# Binder Replacements on a Putative Pre-16S rRNA Nuclease

The target is a putative pre-16S rRNA nuclease from the Bacteroidota/Chlorobiota group; the sequence used may be one domain of it.

Target sequence: MVIKGRILSLDVGIKRVGIARSDVLQTIATPVGAFETNKVFQYLKNLFLSEPFEKIVVGWPVNLKGETGHATEMVEKFIKKLKKELPGVEIVTLDERFTSHLAQQSIAASGVSRKRRQEKGLVDAVAAAILLQDYLDRN

The site combines helices, strands and loops. Leu122, Val123, Val126, Ala129 and Ile130 form a greasy helical surface, with Ile28, Thr30 and Pro31 nearby. Charge surrounds it: Asp95, Glu96, Asp134 and Asp137 are acidic, while Arg6, Arg21, Lys65, Arg97 and Arg138 are basic.

The binder is a 93-residue miniprotein that meets this site with two long helices.

Starting binder sequence: SEKEEKIEKALRPIYKEYRKDQKPIRKKLKVAKEKVIDKFQKVIELKKEGEDSEVIEKAKQQLEEALDKYDEIYAQLDQIRDKYADKIIEALQ

A model of the two together, with the target as the first chain:
């Protein structure tokens, strides 16, 4: 049996970050909770010290206030800070939308939105768990 | 932990159903994504070759149609994600 280490997922929003975590065998995701975006880095550092994780999967935000371009910049800044605060932890983005510049512009113009980004912390954590389970199932 | 293990046991059958329901949609999404990539590459090639603006605009319209199709299928995947998020929330309450 090979112990791979836990994987975390972060569903990054403007105000809150939903968090989920895998088991050490990387088979199943469970919701952890949600934290204010500016406080999540200390939480992750403390968690790493007590229960190390090898990887963080960051979800691509969809239609944060109807502006995917702005949300992209915020997620990129968030990822840069993750790498700085947690050196040695692999950061992976799940981008099921297109990575090309043109495709991202076209998706933003379509105005696709999700209603659930502003609900309670449990909803944020469950969204992160679904993101993580999608990742575990395909990798 | 025992709490984590109990939660995992409750979620495994929900994830199994989720995996089953999303599979045909992800297959359609993969095909739609390939078409978007093909149409995008065509626009780039026509611009590189210096083609007439009418030809380039037609190719851009075809790209837009492919993106609309992709977005339609992606919205179906989002609906499935929302359905199973609700089931997980119910199971944890």
């Amino acid at each position: 049996m090979v112990i791979k280490g836990r994987i975390l997922s972060l569903d990054v929003g403007i105000k809150r970050v939903g968090i989920a975590r895998s088991d050490v065998l990387q088979t199943i995701a469970t919701p952890v909770g949600a934290f204010e975006t500016n406080k999540v880095f200390q939480y992750l550092k403390n968690l790493f010290l007590s229960e190390p994780f090898e990887k963080i999967v960051v979800g691509w935000p969809v239609n944060l206030k109807g502006e995917t371009g702005h949300a992209t910049e915020m997620v990129e800044k968030f990822i840069k800070k993750l790498k700085k605060e947690l050196p040695g932890v692999e950061i992976v983005t799940l981008d099921e939308r297109f990575t090309s510049h043109l495709a991202q512009q076209s998706i933003a113009a379509s105005g696709v939105s999700r209603k659930r980004r502003q609900e309670k912390g449990l909803v944020d954590a469950v969204a992160a768990a679904i993101l993580l389970q999608d990742y575990l199932d395909r990798n | 932990s025992e709490k984590e293990e109990k939660i995992e046991k409750a979620l495994r059958p929900i994830y199994k159903e989720y995996r089953k329901d999303q599979k045909p949609i992800r297959k359609k999404l993969k095909v739609a994504k390939e078409k978007v990539i093909d149409k995008f590459q065509k626009v780039i090639e026509l611009k590189k070759e210096g083609e007439d603006s009418e030809v380039i605009e037609k190719a851009k319209q075809q790209l837009e149609e492919a993106l609309d199709k992709y977005d339609e299928i992606y919205a179906q995947l989002d609906q499935i994600r929302d359905k199973y998020a609700d089931k997980i929330i119910e199971a944890l309450q």

In the starting model, binder Tyr15, Tyr18, Ile88 and Ile89 cover the greasy surface, and charged side chains pair around it. Every structure and binding effect below is computed, plausible perhaps, but not measured. Each mutant is compared with the parent, the best design so far.

## 1. Leu67 to Ile with Asp78 to Asn

The replacements are Leu67 to Ile and Asp78 to Asn, both on helix 2. Their effect on this binder is a predicted rise in affinity, and the mutant becomes the parent. Leu67 packs on target Phe98, Ala103 and Ser106; Ile67 packs on Lys65 instead. Residue 78 makes only marginal contact either way, moving from Val112 and Arg114 to Phe98. The contacts show a changed footprint but do not explain the gain, and the two replacements cannot be separated.

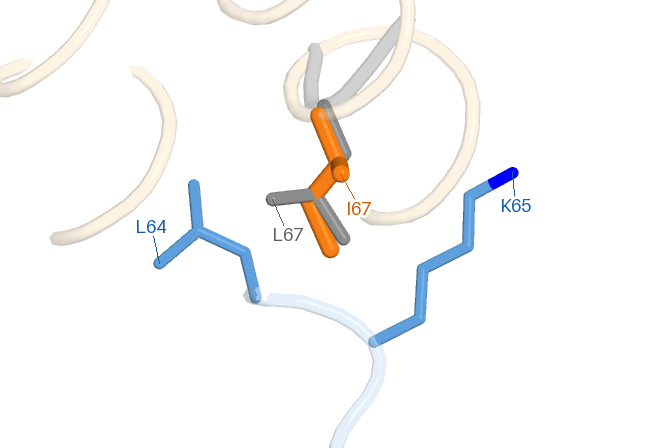
Leu67 to Ile, with target residues Leu64 and Lys65 in blue, the old side chain in gray and the new one in orange. Throughout, dashed lines are the polar contacts of just the one model drawn; the discussion ignores those that don't recur across predictions.

## 2. Arg81 to Glu with Ile88 to Trp

Arg81 to Glu and Ile88 to Trp, both on helix 2, are annotated as a steep predicted decline in affinity from the parent, which stays in place. In the parent, Arg81 forms salt bridges with target Glu96 and Asp134, and Ile88 packs on Val126 and Ile130. The mutant has no reliably placed complex, so its new contacts cannot be read. A likely contributor is charge: Glu81 would face acidic residues where Arg81 pairs with them. The share due to Trp88 is unknown.

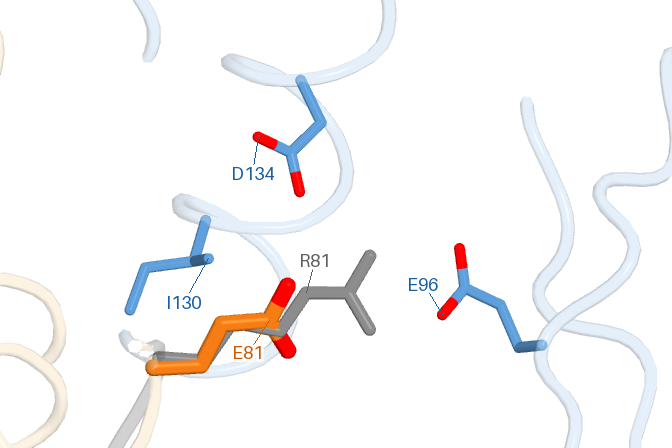
Arg81 to Glu, with target residues Glu96, Ile130 and Asp134.

## 3. Tyr15 to Ala with Ala85 to Leu

Should Tyr15 to Ala on helix 1 and Ala85 to Leu on helix 2 be adopted, the target is expected to be held far more weakly. The parent is kept. Its Tyr15 packs on target Ile28 and Gln133 and hydrogen-bonds to the backbone of Ala29, while Ala85 lightly touches Val126 and Ile130. The model gives the mutant no dependable position on the target. Loss of the large aromatic side chain at 15 probably hurts, although the bulkier Leu85 may also contribute.

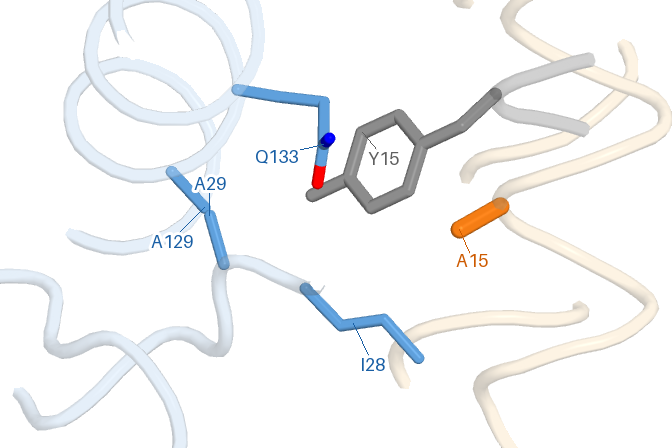
Tyr15 to Ala, with target residues Ile28, Ala29, Ala129 and Gln133.

## 4. Arg19 to Phe with Ala75 to Ser

The predicted grip of the mutant with Arg19 to Phe on helix 1 and Ala75 to Ser on helix 2 loosens, and the parent remains. Arg19 both packs on target Asp137 and forms a salt bridge with it. Phe19 still packs there but carries no charge to pair with the acid, which plausibly accounts for some of the loss. Residue 75 has no steady target contact before or after, so the contacts assign it no role.

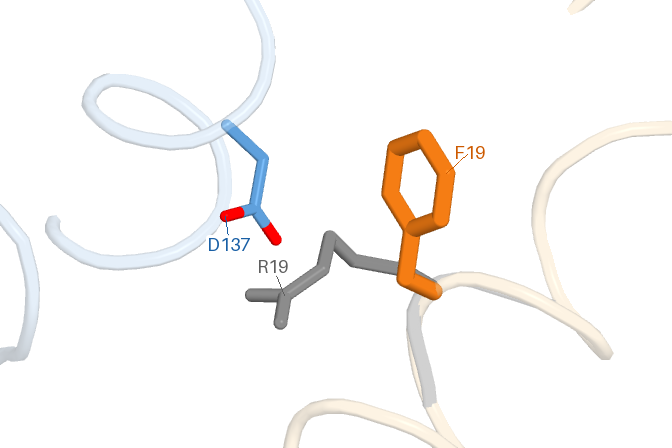
Arg19 to Phe, with target residue Asp137.

## 5. Glu4 to Lys with Ile88 to Lys

Glu4 to Lys on helix 1 and Ile88 to Lys on helix 2 together have a predicted effect of sharply lower affinity. The parent does not change. Its Glu4 forms a salt bridge with target Arg6, and its Ile88 packs on Val126 and Ile130. No trustworthy arrangement of the mutant complex emerges. The chemistry suggests two possible faults, a positive charge facing Arg6 and a charged side chain replacing a greasy one, but the pair does not show which matters more.

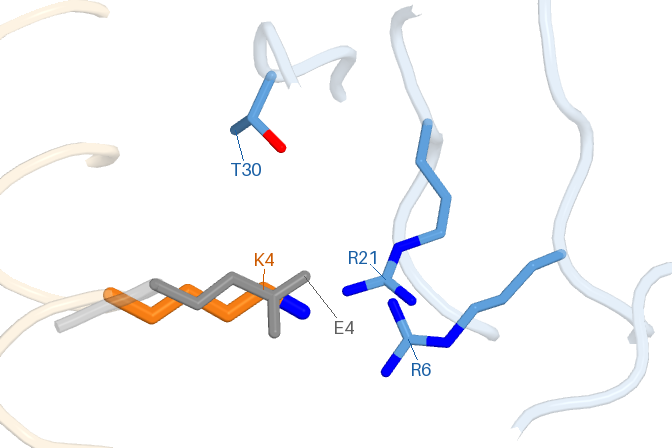
Glu4 to Lys, with target residues Arg6, Arg21 and Thr30.

## 6. Leu11 to Tyr with Ala85 to Gly

For Leu11 to Tyr on helix 1 and Ala85 to Gly on helix 2, the affinity annotation is a large predicted decline from the parent, which is retained. Leu11 packs on target Thr30, and Ala85 makes slight contact with Val126 and Ile130. The mutant's placement is too uncertain to reveal what replaces them. Tyr11 may be too large for the space Leu11 occupies, but Gly85 could also weaken the design, since glycine tends to destabilize helices.

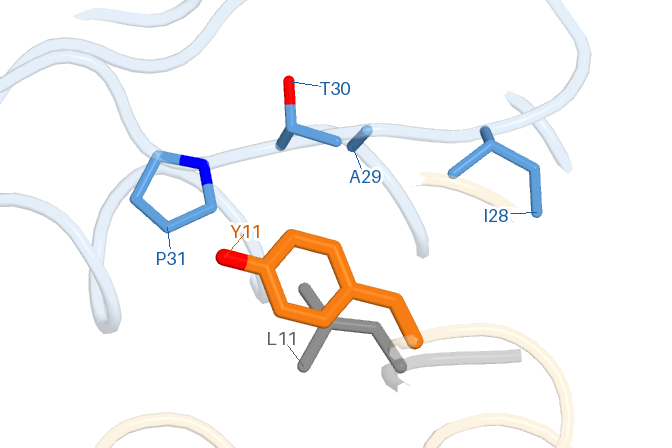
Leu11 to Tyr, with target residues Ile28, Ala29, Thr30 and Pro31.

## 7. Arg26 to Met with Phe40 to Arg

Should Arg26 to Met and Phe40 to Arg, both on helix 1, be adopted, the target is expected to be held more tightly. This mutant becomes the new parent. Arg26 forms a salt bridge with target Asp134 but also lies close to the like-charged Arg138; Met26 only grazes Arg138. Phe40 has no steady contact, whereas Arg40 hydrogen-bonds to the backbone of Leu64. That new polar contact may help, but the separate contributions are unresolved, and binder Arg81 now lies near Arg138.

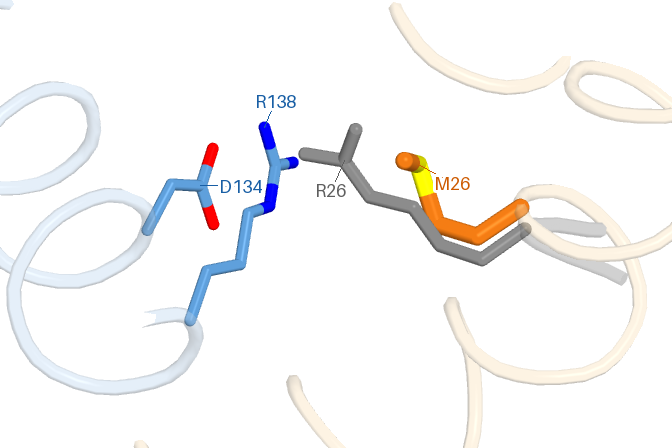
Arg26 to Met, with target residues Asp134 and Arg138.

## 8. Glu4 to Val with Tyr15 to Glu

The predicted grip of the mutant with Glu4 to Val and Tyr15 to Glu, both on helix 1, loosens drastically. The parent stands. It has Glu4 in a salt bridge with target Arg6, and Tyr15 packed on Ile28 and Gln133 with a hydrogen bond to the backbone of Ala29. The mutant cannot be placed with confidence. Val4 cannot pair with Arg6, and Glu15 lacks an aromatic ring; either loss, or both, may underlie the decline.

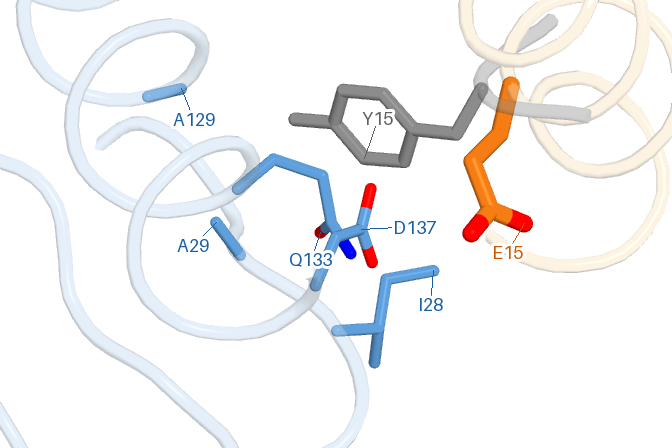
Tyr15 to Glu, with target residues Ile28, Ala29, Ala129, Gln133 and Asp137.

## 9. Arg19 to Lys with Asp71 to Asn

Arg19 to Lys on helix 1 and Asp71 to Asn on helix 2 have a predicted effect close to nil: affinity is about unchanged, and the parent is kept. Lys19 still packs on target Asp137, though the salt bridge made by Arg19 is no longer seen. Asn71 exchanges a salt bridge with Arg97 for a hydrogen bond. Retaining a positive charge at 19 and a polar partner for Arg97 may explain the tolerance.

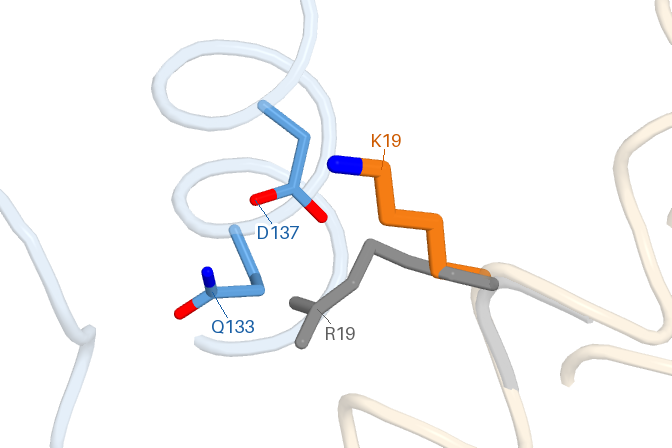
Arg19 to Lys, with target residues Gln133 and Asp137.

## 10. Tyr15 to Asn with Tyr70 to Gln

Tyr15 to Asn on helix 1 and Tyr70 to Gln on helix 2 are annotated as a very large predicted decline in affinity from the parent, which is not replaced. Asn15 keeps contact with target Gln133, including a hydrogen bond, but loses Ile28 and the backbone of Ala29. Tyr70 packs on Leu64 and Arg97; Gln70 merely brushes Arg97. Two aromatic side chains give way to smaller polar ones, a probable cause of the loss, though not one that can be divided between them.

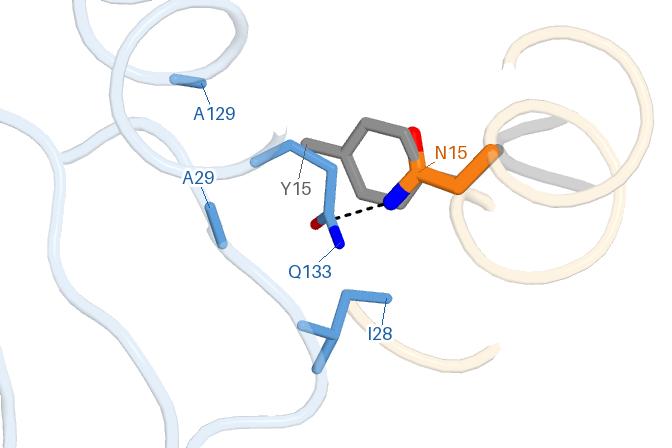
Tyr15 to Asn, with target residues Ile28, Ala29, Ala129 and Gln133.

## 11. Gln22 to Lys with Asp71 to Asn

Should Gln22 to Lys on helix 1 and Asp71 to Asn on helix 2 be adopted, the target is expected to be held about equally tightly. The parent carries on. Gln22 has slight contact with target Asp134 and Arg138, while Lys22 forms salt bridges with Asp134 and Asp137. Asn71 loses the salt bridge with Arg97 and keeps only faint contact there. The gained and lost charge pairs may offset each other.

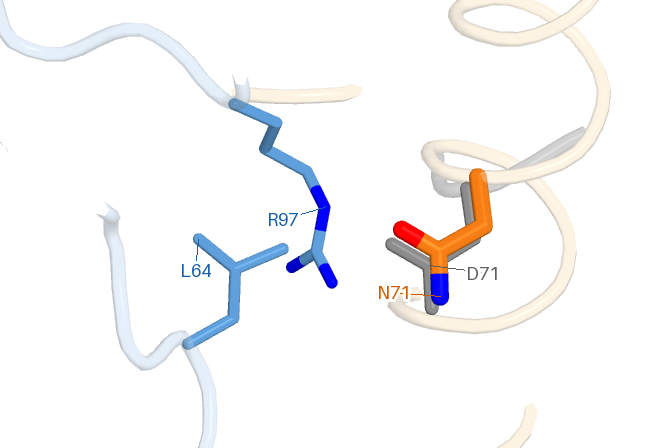
Asp71 to Asn, with target residues Leu64 and Arg97.

## 12. Glu8 to Gln with Tyr15 to Phe

The predicted grip of the mutant with Glu8 to Gln and Tyr15 to Phe, both on helix 1, neither tightens nor loosens appreciably, so the parent is retained. Gln8 still packs on target Ile28. Phe15 loses the hydrogen bond to the backbone of Ala29 but packs on Ile28, Ala29, Ala129, Ile130 and Gln133. The retained aromatic ring probably compensates for the missing hydroxyl.

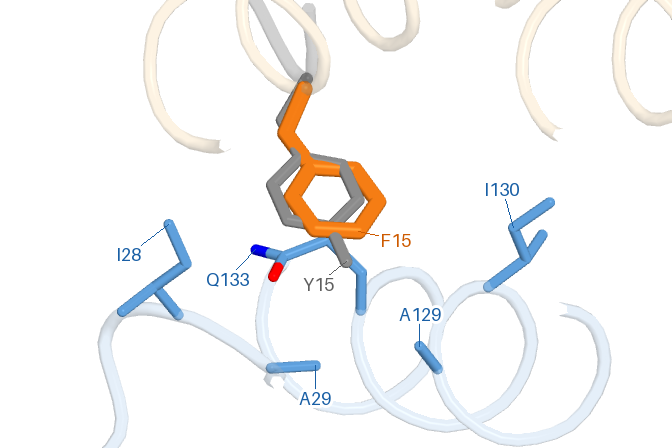
Tyr15 to Phe, with target residues Ile28, Ala29, Ala129, Ile130 and Gln133.

## 13. Tyr18 to Phe with Gln93 to Asn

Tyr18 to Phe on helix 1 and Gln93 to Asn in the terminal loop have a predicted effect of lower affinity, and the parent is unchanged. Phe18 still packs on target Ile130 but loses both packing and a hydrogen bond at Asp134. Asn93 loses the hydrogen bond that Gln93 makes to Glu119, and only skims Arg116. Lost polar contacts are a reasonable explanation, with the balance between the two positions unknown.

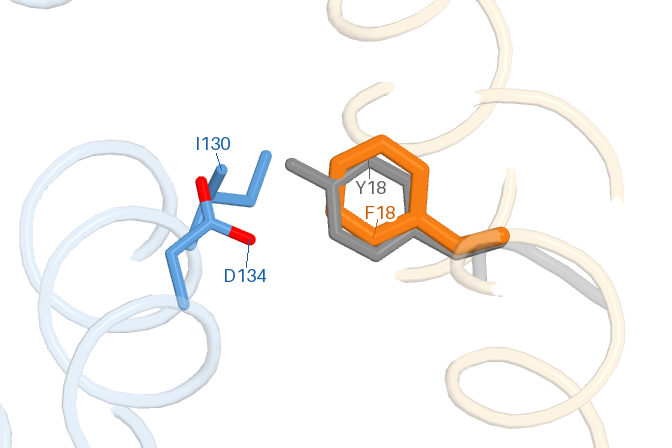
Tyr18 to Phe, with target residues Ile130 and Asp134.

## 14. Met26 to Gln with Arg81 to His

Met26 to Gln on helix 1 and Arg81 to His on helix 2 are annotated as a predicted decline in affinity from the parent, which holds its place. Residue 26 makes only marginal contact in both designs, shifting from target Arg138 to Arg97. Arg81 has salt bridges with Glu96 and Asp134, while His81 packs on Phe98 instead. Losing those charge pairs probably matters, though Gln26 cannot be excluded as a contributor.

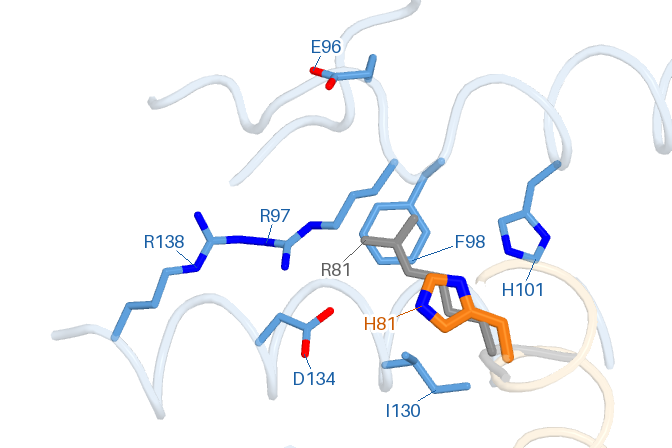
Arg81 to His, with target residues Glu96, Arg97, Phe98, His101, Ile130, Asp134 and Arg138.

## 15. Glu5 to Lys with Glu64 to Asp

Should Glu5 to Lys on helix 1 and Glu64 to Asp on helix 2 be adopted, the target is expected to be held about as tightly as before. The parent stays. Residue 5 has no steady target contact in either form. Glu64 forms a salt bridge with target Lys65, but the shorter Asp64 scarcely reaches it. This charge pair therefore appears to add little on its own.

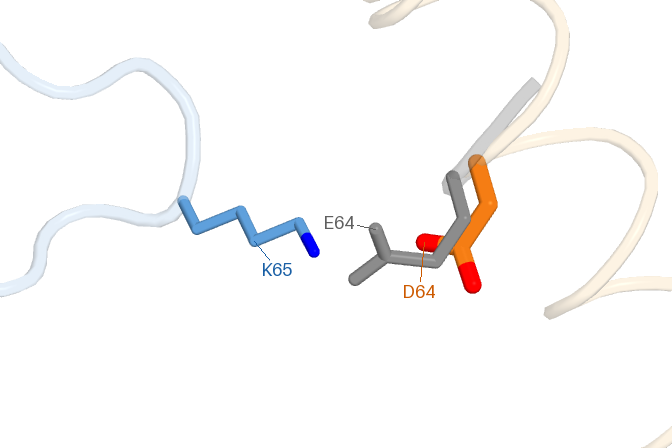
Glu64 to Asp, with target residue Lys65.

## 16. Asp68 to Ala with Leu92 to Met

The predicted grip of the mutant with Asp68 to Ala and Leu92 to Met, both on helix 2, is about the same as the parent's, and the parent is kept. Asp68 loses its salt bridge with target Lys65 when it becomes Ala, while binder Arg40 now packs on that lysine. Met92 still packs on Pro31, as Leu92 does. Similar greasy contact at 92 may help explain the tolerance.

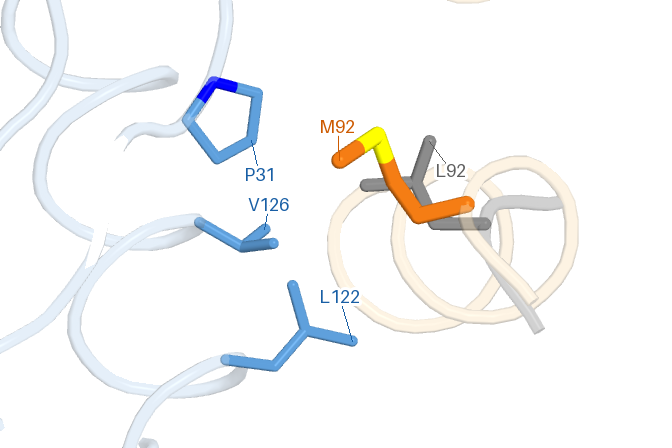
Leu92 to Met, with target residues Pro31, Leu122 and Val126.

## Overall best design

The best design is the mutant from section 7. It carries Leu67 to Ile, Asp78 to Asn, Arg26 to Met and Phe40 to Arg, and is predicted to bind far better than the starting binder.

Final binder sequence: SEKEEKIEKALRPIYKEYRKDQKPIMKKLKVAKEKVIDKRQKVIELKKEGEDSEVIEKAKQQLEEAIDKYDEIYAQLNQIRDKYADKIIEALQ

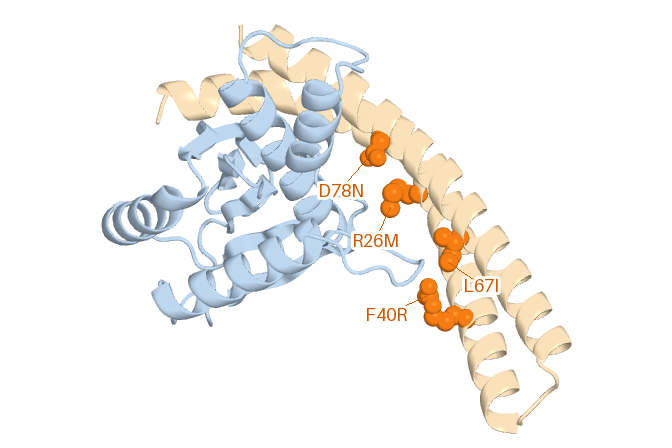
The whole final complex, with the target in pale blue, the binder in pale orange and the side chains that differ from the start as orange spheres.

## What this target wants from a binder

The predictions favor an aromatic side chain at binder position 15, against target Ile28, Ala29 and Gln133. Phe is tolerated there, while Ala, Glu and Asn all appear in much weaker mutants, each with a second replacement. Tyr18 is best kept, since its contact with Asp134 may matter alongside its packing on Ile130.

Positive charge suits the acidic patch. Arg81 faces Glu96 and Asp134, and both of its replacements accompany losses. At position 19, near Asp137, Lys is tolerated, while Phe appears in a weaker mutant. Glu4 is the reverse case, an acid facing basic Arg6, and neither Lys nor Val appears in a successful replacement.

Ile88 should stay greasy and moderate in size against Val126 and Ile130; Trp and Lys both coincide with severe losses. Leu11 is also safer unchanged. All of these lessons keep some doubt, because the replacements come in pairs.

The rim is more forgiving. Asp71, Glu64 and Asp68 can each lose a salt bridge without a clear predicted penalty. The main things to avoid are acids facing Glu96 and Asp134, positive charge facing Arg6, and small or polar side chains in place of Tyr15.